Designing a minibinder against Gp37

The site on Gp37, a protein from Pseudomonadota, poses a mixed chemical problem: a binder must cover hydrophobic side chains on a sheet and an adjoining loop while accommodating the polar and charged groups among them. All structures and binding effects described here were computed, not measured.

Target sequence: MASTVEILDAVLQRLQLKLPQLASEYFPESPKNYRLNHPTGALLLSYISSQFDETIDTHFIAQPRTIKLSITVVVRQLNGRGGVIEVLDLARRAVVGFKPPDCKKIRAVSEKFLGQNADLWQYALDISTSGILVEDEEVGTEHPLTVVNYEEAP

Starting binder sequence: NLSDDERLQARQVLIFLAITGAASDELFDEIEESPGKYEIAFKAFEESRSSGGGTPEEIVEIIEELLKQ

A model of the two together, with the target as the first chain:
């Protein structure tokens, strides 16, 4: 099963491959220290949430999972045609239909305007994919009842 | 309380203030220490958007007013 980090890494690499003219990176942990050093702009990838449904199987934990991600688009104003709207179109085309590891094809959820000033435009592109969360196999236990009979941590 | 989407939007606002240079380091420190930092950022963005302006400077002014409360 691909981890959430592996899924995010795949989406980030897809953006870097398809839009090399932009700085594609993870959304910064500290907004205060973020600087847009790239001359054109950035795509900032965030994990929003996952929704987990009831297990498919009564003998085994296998839960449908819906994964929500966001791409924050920050672009310096460009001359002529093209600018944040074209970048937004290109970003959407880069990820819609892409399959992250152990996931279904990405679909678009929403696009929204976040702000502008004289030099910068900011939008969010929200996307979704899905997969199956499967319990890990027990490894290295010599007493299976110990694992089965104990409650898991909350 | 903010939804996961609203929390992300609040963080997006803070990024916007950082890259435009509208908020000082001192203001960011005050926001980060506030118990309601994401609510403050989200509320300031919504108020600035409702007025039709939404400039980084307007957002900062609203944040400063909210922090006085």
């Amino acid at each position: 099963m691909a981890s959430t980090v592996e899924i995010l890494d795949a989406v980030l690499q897809r953006l870097q491959l398809k839009l090399p003219q932009l700085a594609s990176e993870y959304f910064p942990e500290s907004p205060k220290n973020y600087r847009l050093n790239h001359p054109t702009g950035a795509l900032l990838l965030s994990y929003i949430s996952s929704q987990f449904d009831e297990t498919i199987d009564t003998h085994f934990i296998a839960q449908p999972r819906t994964i929500k991600l966001s791409i924050t688009v920050v672009v310096r104003q460009l001359n002529g045609r093209g600018g944040v709207i074209e970048v937004l179109d290109l970003a959407r085309r880069a990820v819609v239909g892409f399959k992250p590891p152990d996931c279904k094809k990405i679909r678009a959820v929403s696009e929204k305007f976040l702000g502008q000033n004289a030099d910068l435009w900011q939008y969010a592109l929200d996307i979704s994919t899905s997969g199956i969360l499967v319990e890990d196999e027990e490894v290295g236990t010599e007493h299976p009842l110990t694992v089965v009979n104990y409650e898991e941590a909350p | 309380n903010l939804s996961d989407d609203e929390r992300l939007q609040a963080r997006q606002v803070l990024i916007f203030l950082a890259i435009t240079g509208a908020a000082s380091d001192e203001l960011f420190d005050e926001i980060e220490e506030s118990p309601g930092k994401y609510e403050i950022a989200f509320k300031a963005f919504e108020e600035s958007r409702s007025s039709g302006g939404g400039t980084p400077e307007e957002i900062v002014e609203i944040i400063e007013e909210l922090l006085k409360q």

The four-helix binder made most of its contacts through helix 1, where Leu8, Gln12, Ile15, Phe16 and Ile19 lay across the target's sheet and neighboring Phe27 and Tyr34. Helix 2 flanked target Lys32, while helices 3 and 4 reached target Leu114 and Asn117. All mutations below were in the binder.

The first trial made Glu47→Lys in helix 3, and predicted binding was about the same. Neither side chain held a lasting contact with the target, which probably explains the indifference to charge reversal. The starting design remained the running best.

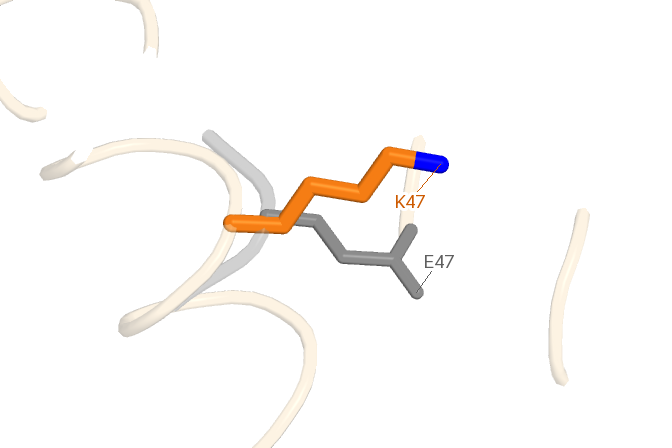
Glu47→Lys, with the old side chain in gray and the new in orange; target residues, blue in these close-ups, are too distant to appear here. Only one of the repeated predictions is pictured each time, with dashes for its possible hydrogen bonds; some don't hold up in repeat predictions, and the text doesn't count them.

Against the running best, Leu14→Ile in helix 1 likely won on binding. Leucine had touched target Pro31; isoleucine also reached Lys32, and binder Glu32 gained a salt bridge to that lysine. Branching nearer the backbone may have suited this protruding turn of the target. The mutation was kept.

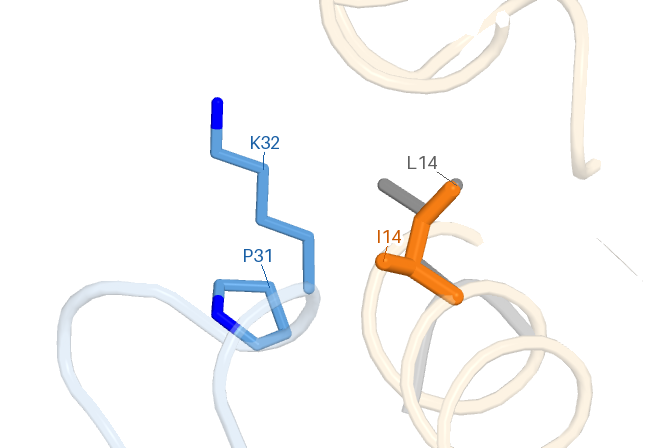
Leu14→Ile beside target Pro31 and Lys32.

The binder carrying Ile15→Leu and Glu58→Asn showed a predicted gain in affinity over the running best. Leu15 retained isoleucine's contacts with target Phe27, Pro28, Pro31 and Tyr34 and added Leu44, while binder Arg11 and Gly54 gained hydrogen bonds to the target backbone. Position 58, in helix 4, had no persistent contact either way. Better filling of the hydrophobic patch was plausible, but neither mutation was tested alone. Both were carried forward.

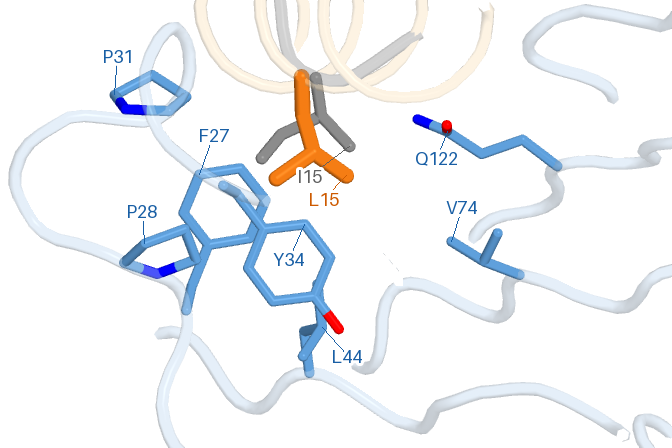
Ile15→Leu among target Phe27, Pro28, Pro31, Tyr34 and Leu44.

Asp29→Ser in helix 2 appeared inconsequential for predicted binding and was not adopted. It removed a salt bridge to target Lys32, perhaps a dispensable one because binder Glu32 still paired with that lysine.

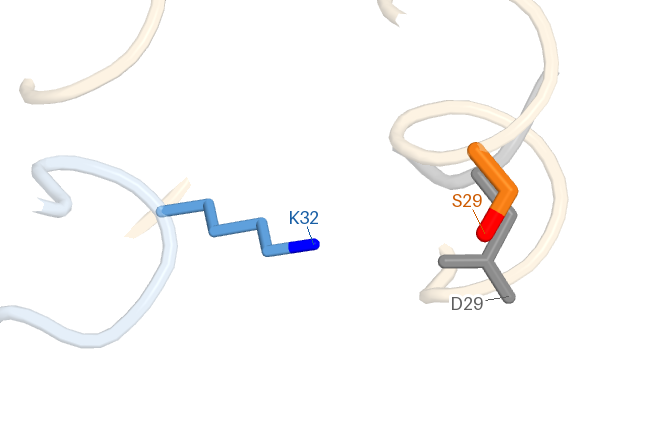
Asp29→Ser near target Lys32.

Binding after Pro56→Asp in helix 4 was predicted to be stronger. Proline had simply rested against target Asn117. Aspartate kept that contact, hydrogen-bonded to Asn117 and formed a backbone-to-backbone hydrogen bond with target Gln116. Unlike proline, it has a backbone NH to donate, which probably suited this polar edge. Binder Gln12 also gained a hydrogen bond to target Ser70. This design became the running best.

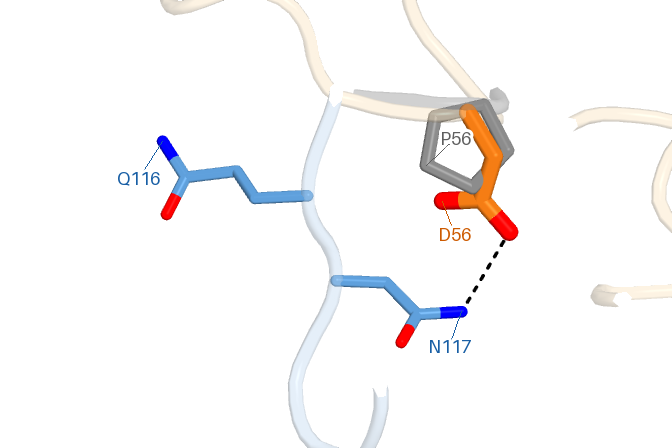
Pro56→Asp beside target Gln116 and Asn117.

Against the running best, Asp4→Pro with Gly54→Leu likely lost on binding. Pro4, in helix 1, added target Ile48 to aspartate's contact with Ser49. Leu54, in the loop before helix 4, kept glycine's backbone bond to target Gln116 and added another to Leu114. However, binder Gln9, Gln12 and Phe16 lost their respective contacts with target Leu114, Ser70 and Leu120. The pair was discarded.

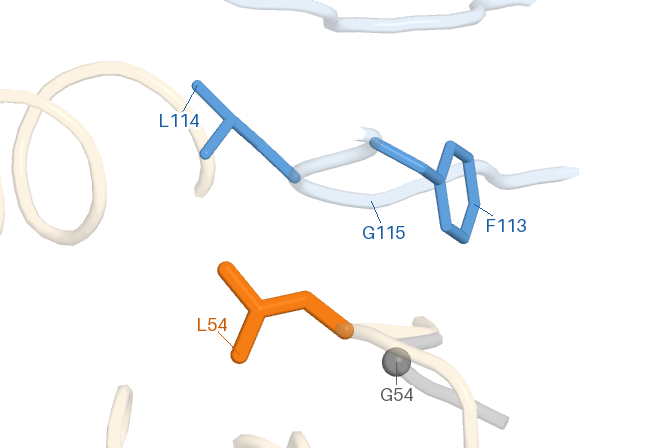
Gly54→Leu, from the pair with Asp4→Pro, near target Phe113, Leu114 and Gly115.

With Gly54→Leu alone, the binder showed a predicted loss of affinity. The same local gains and helix 1 losses recurred, so Pro4 was not needed to produce them. A bulky residue replacing flexible glycine may have improved the loop's grip at the expense of the main helix's seating. Glycine stayed.

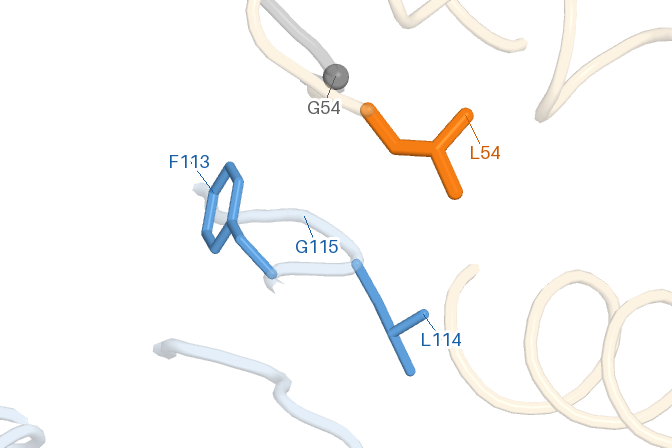
Gly54→Leu beside target Phe113, Leu114 and Gly115.

Ala18→Tyr in helix 1 appeared detrimental to predicted binding and was dropped. The ring added target Pro31 to alanine's contact with Lys32, but binder Ile14 lost Lys32, and Arg11 lost Pro31 and the Glu29 backbone. Tyrosine probably crowded its neighbors away from the target.

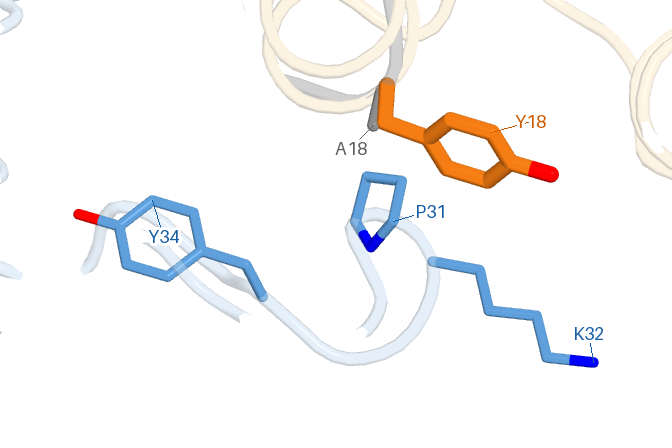
Ala18→Tyr near target Pro31, Lys32 and Tyr34.

Binding after Leu15→Phe was predicted to be much weaker. Phenylalanine touched the same target residues as leucine, while binder Arg11 lost its hydrogen bonds to the target's Pro28 and Glu29 backbone. The rigid ring may have been too large for this patch, a misfit that contact partners alone would not reveal. Leucine was retained.

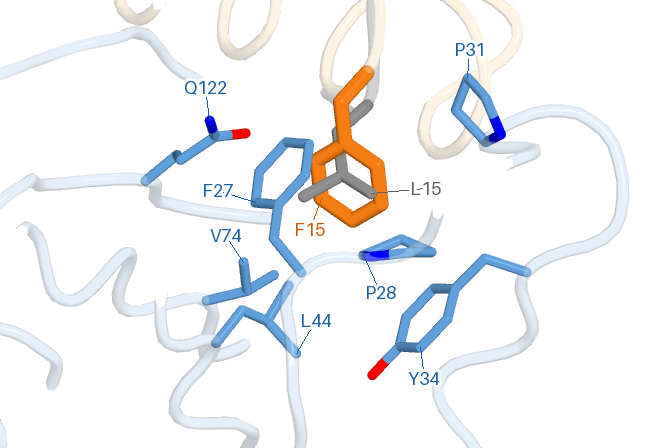
Leu15→Phe among target Phe27, Pro28, Pro31, Tyr34 and Leu44.

Against the running best, Arg11→Met with Gly54→Leu likely lost on binding by a wide margin. Met11, in helix 1, stayed against target Phe27 and Pro31 but could not make arginine's hydrogen bonds to the Pro28 and Glu29 backbone. The helix 1 losses seen earlier with Leu54 returned. Neither mutation was kept.

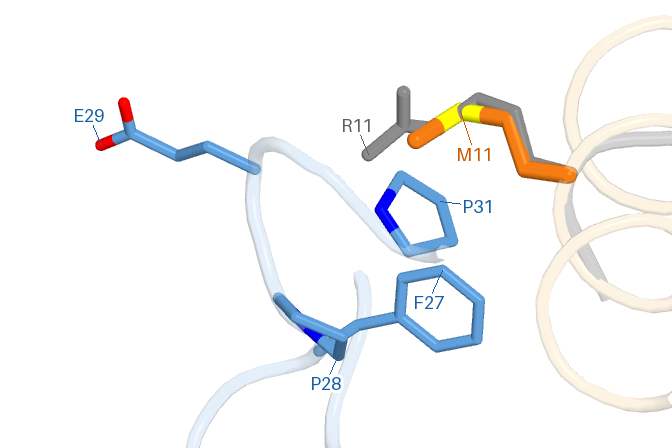
Arg11→Met, from the pair with Gly54→Leu, near target Phe27, Pro28, Glu29 and Pro31.

The binder carrying only Arg11→Met showed essentially no change in predicted affinity. Methionine touched just target Phe27, so arginine's hydrogen bonds seemed expendable here, although they may have mattered more once Leu54 had disturbed the interface. Arg11 stayed.

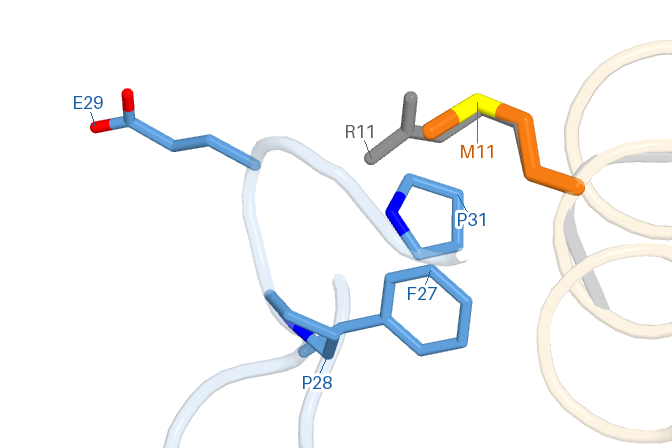
Arg11→Met beside target Phe27, Pro28, Glu29 and Pro31.

Ala18→Ser with Gly54→Leu appeared strongly detrimental to predicted binding. Serine preserved alanine's contact with target Lys32 and hydrogen-bonded to the Lys32 and Tyr34 backbone. Leu54 still bonded to the target backbone, but its side chain no longer settled against Leu114, and helix 1 shed the same contacts as before. The pair was set aside.

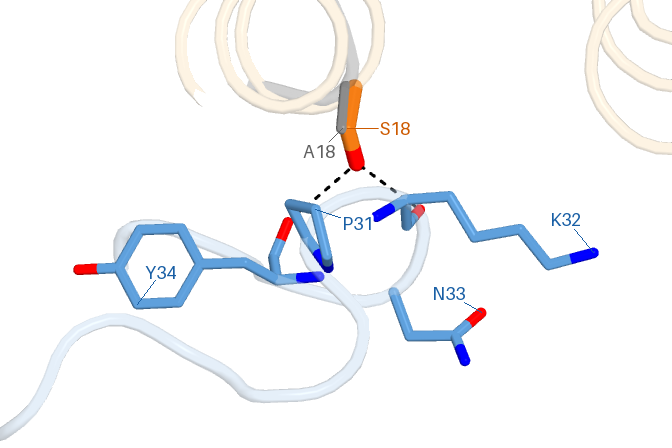
Ala18→Ser, from the pair with Gly54→Leu, near target Pro31, Lys32, Asn33 and Tyr34.

Binding after Phe45→Gln in helix 3 was predicted to be about the same. Glutamine gave up target Phe113 but stayed against Leu114 and hydrogen-bonded to its backbone, while binder Arg49 moved onto Phe113. These polar contacts may have compensated for the missing ring. The running best was unchanged.

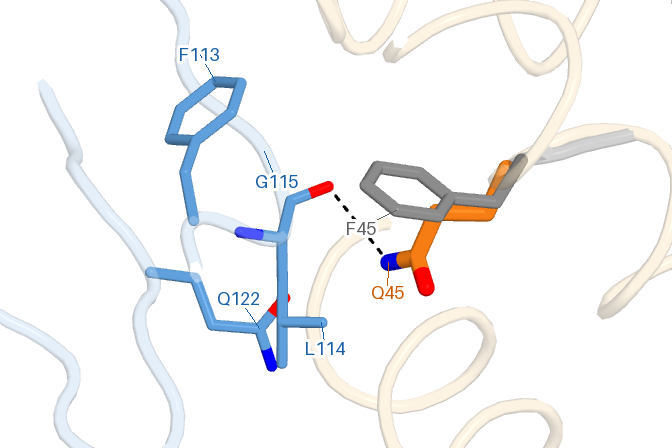
Phe45→Gln near target Phe113, Leu114 and Gly115.

Against the running best, Ala18→Ser alone likely tied on binding. Its hydroxyl added hydrogen bonds to target Arg35 and the Lys32 and Tyr34 backbone, perhaps only repaying the cost of shedding water. Serine was thus tolerated without Leu54, but alanine was retained.

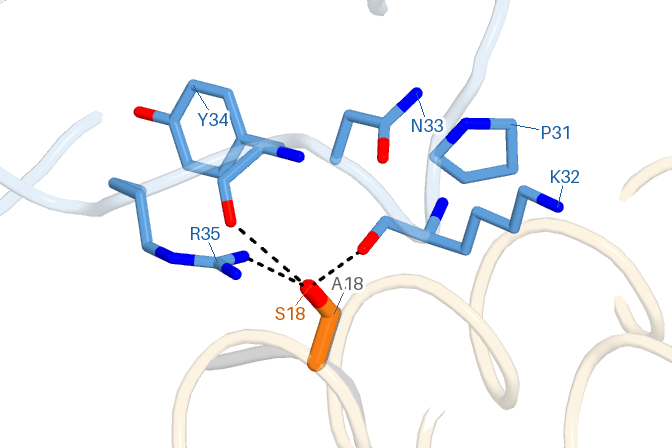
Ala18→Ser beside target Lys32, Tyr34 and Arg35.

Compared with the running best, the binder carrying Tyr38→Ile in helix 3 showed a predicted loss of affinity. Neither residue touched the target consistently, so the contacts did not explain the result. Tyrosine stayed.

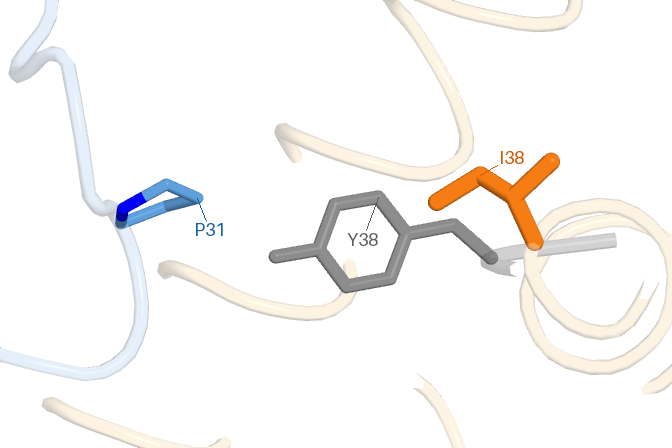
Tyr38→Ile near target Pro31.

Phe16→Ile in helix 1 appeared highly detrimental to predicted binding and was not kept. Isoleucine maintained contact with target Leu120 and Gln122 but lost Gly115 and Gln116, and binder Gln9, Gln12 and Ile19 each lost a contact. Glycine leaves the sheet's surface open, and a flat ring probably covered it better than a shorter, branched side chain.

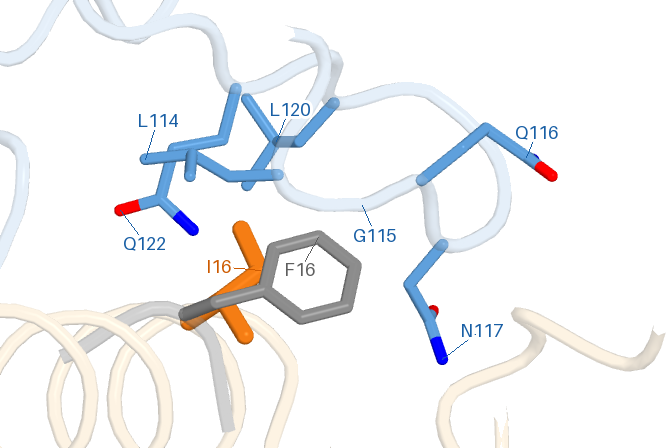
Phe16→Ile among target Gly115, Gln116, Leu120 and Gln122.

Binding after Glu32→Gln in helix 2 was predicted to be far weaker. Glutamate had lain along target Lys32 and formed a salt bridge with it; the similarly sized but neutral glutamine only grazed it. Contacts from binder Gln9, Gln12 and Phe45 also disappeared, suggesting that this charge pair helped position the whole binder. Glutamate was retained.

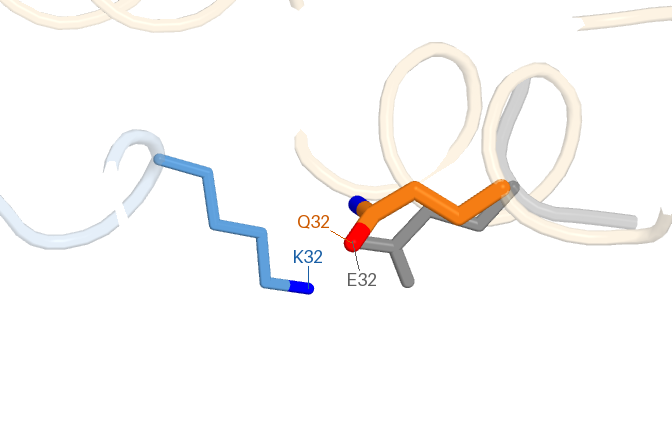
Binder Glu32→Gln beside target Lys32.

Against the running best, Gln12→Arg in helix 1 likely lost on binding. Arginine preserved the hydrogen bonds to target Ser70 and Thr72 and gained a salt bridge to Asp126. However, it approached the positive target Lys112, and the backbone hydrogen bond to target Gln122 was lost. Repulsion and extra length may have outweighed the new ion pair, and glutamine stayed.

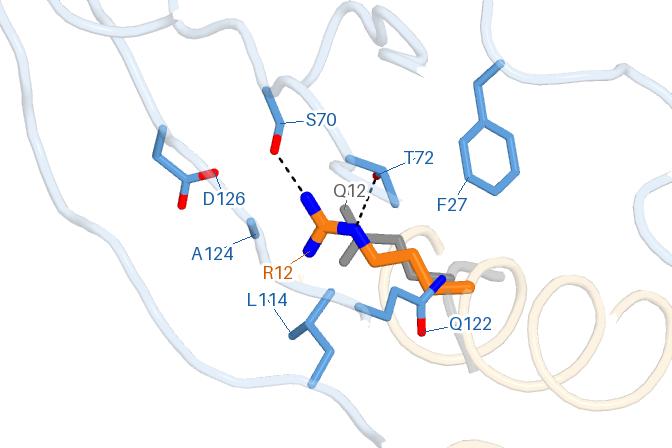
Gln12→Arg among target Phe27, Ser70, Thr72, Gln122 and Asp126.

The best design overall combined Leu14→Ile, Ile15→Leu, Glu58→Asn and Pro56→Asp. It was predicted to bind far better than the start, with a confidently modelled interface.

Final binder sequence: NLSDDERLQARQVILFLAITGAASDELFDEIEESPGKYEIAFKAFEESRSSGGGTDENIVEIIEELLKQ

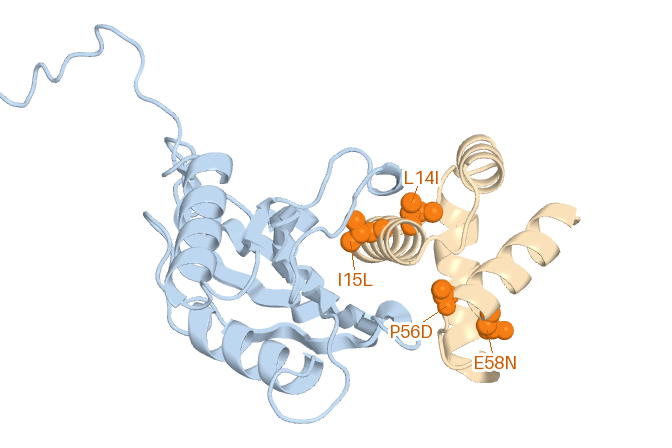
The final complex, with the target in pale blue, the binder in pale orange and the side chains changed from the start as orange spheres.

The predictions favored a closely fitted helix 1 supported on both sides. On the binder, this meant neutral, hydrogen-bonding Gln12 over target Ser70 and Thr72, Ile14 against Pro31 and Lys32, aliphatic Leu15 in the patch around Phe27 and Tyr34, aromatic Phe16 over Gly115, and a small residue at position 18. On one side, they favored negatively charged Glu32 paired with target Lys32; on the other, flexible Gly54 and polar Asp56 along target Gln116 and Asn117. Binder positions 11, 29, 45 and 47 each tolerated the single substitution tried, while Tyr38 was preferred for unclear reasons.

The predictions disfavored aromatic bulk at binder positions 15 and 18, leucine at 54, arginine at 12, and removal of the ring at 16 or the charge at 32. Added contacts were a poor guide to predicted affinity when they came at the expense of those already made by helix 1.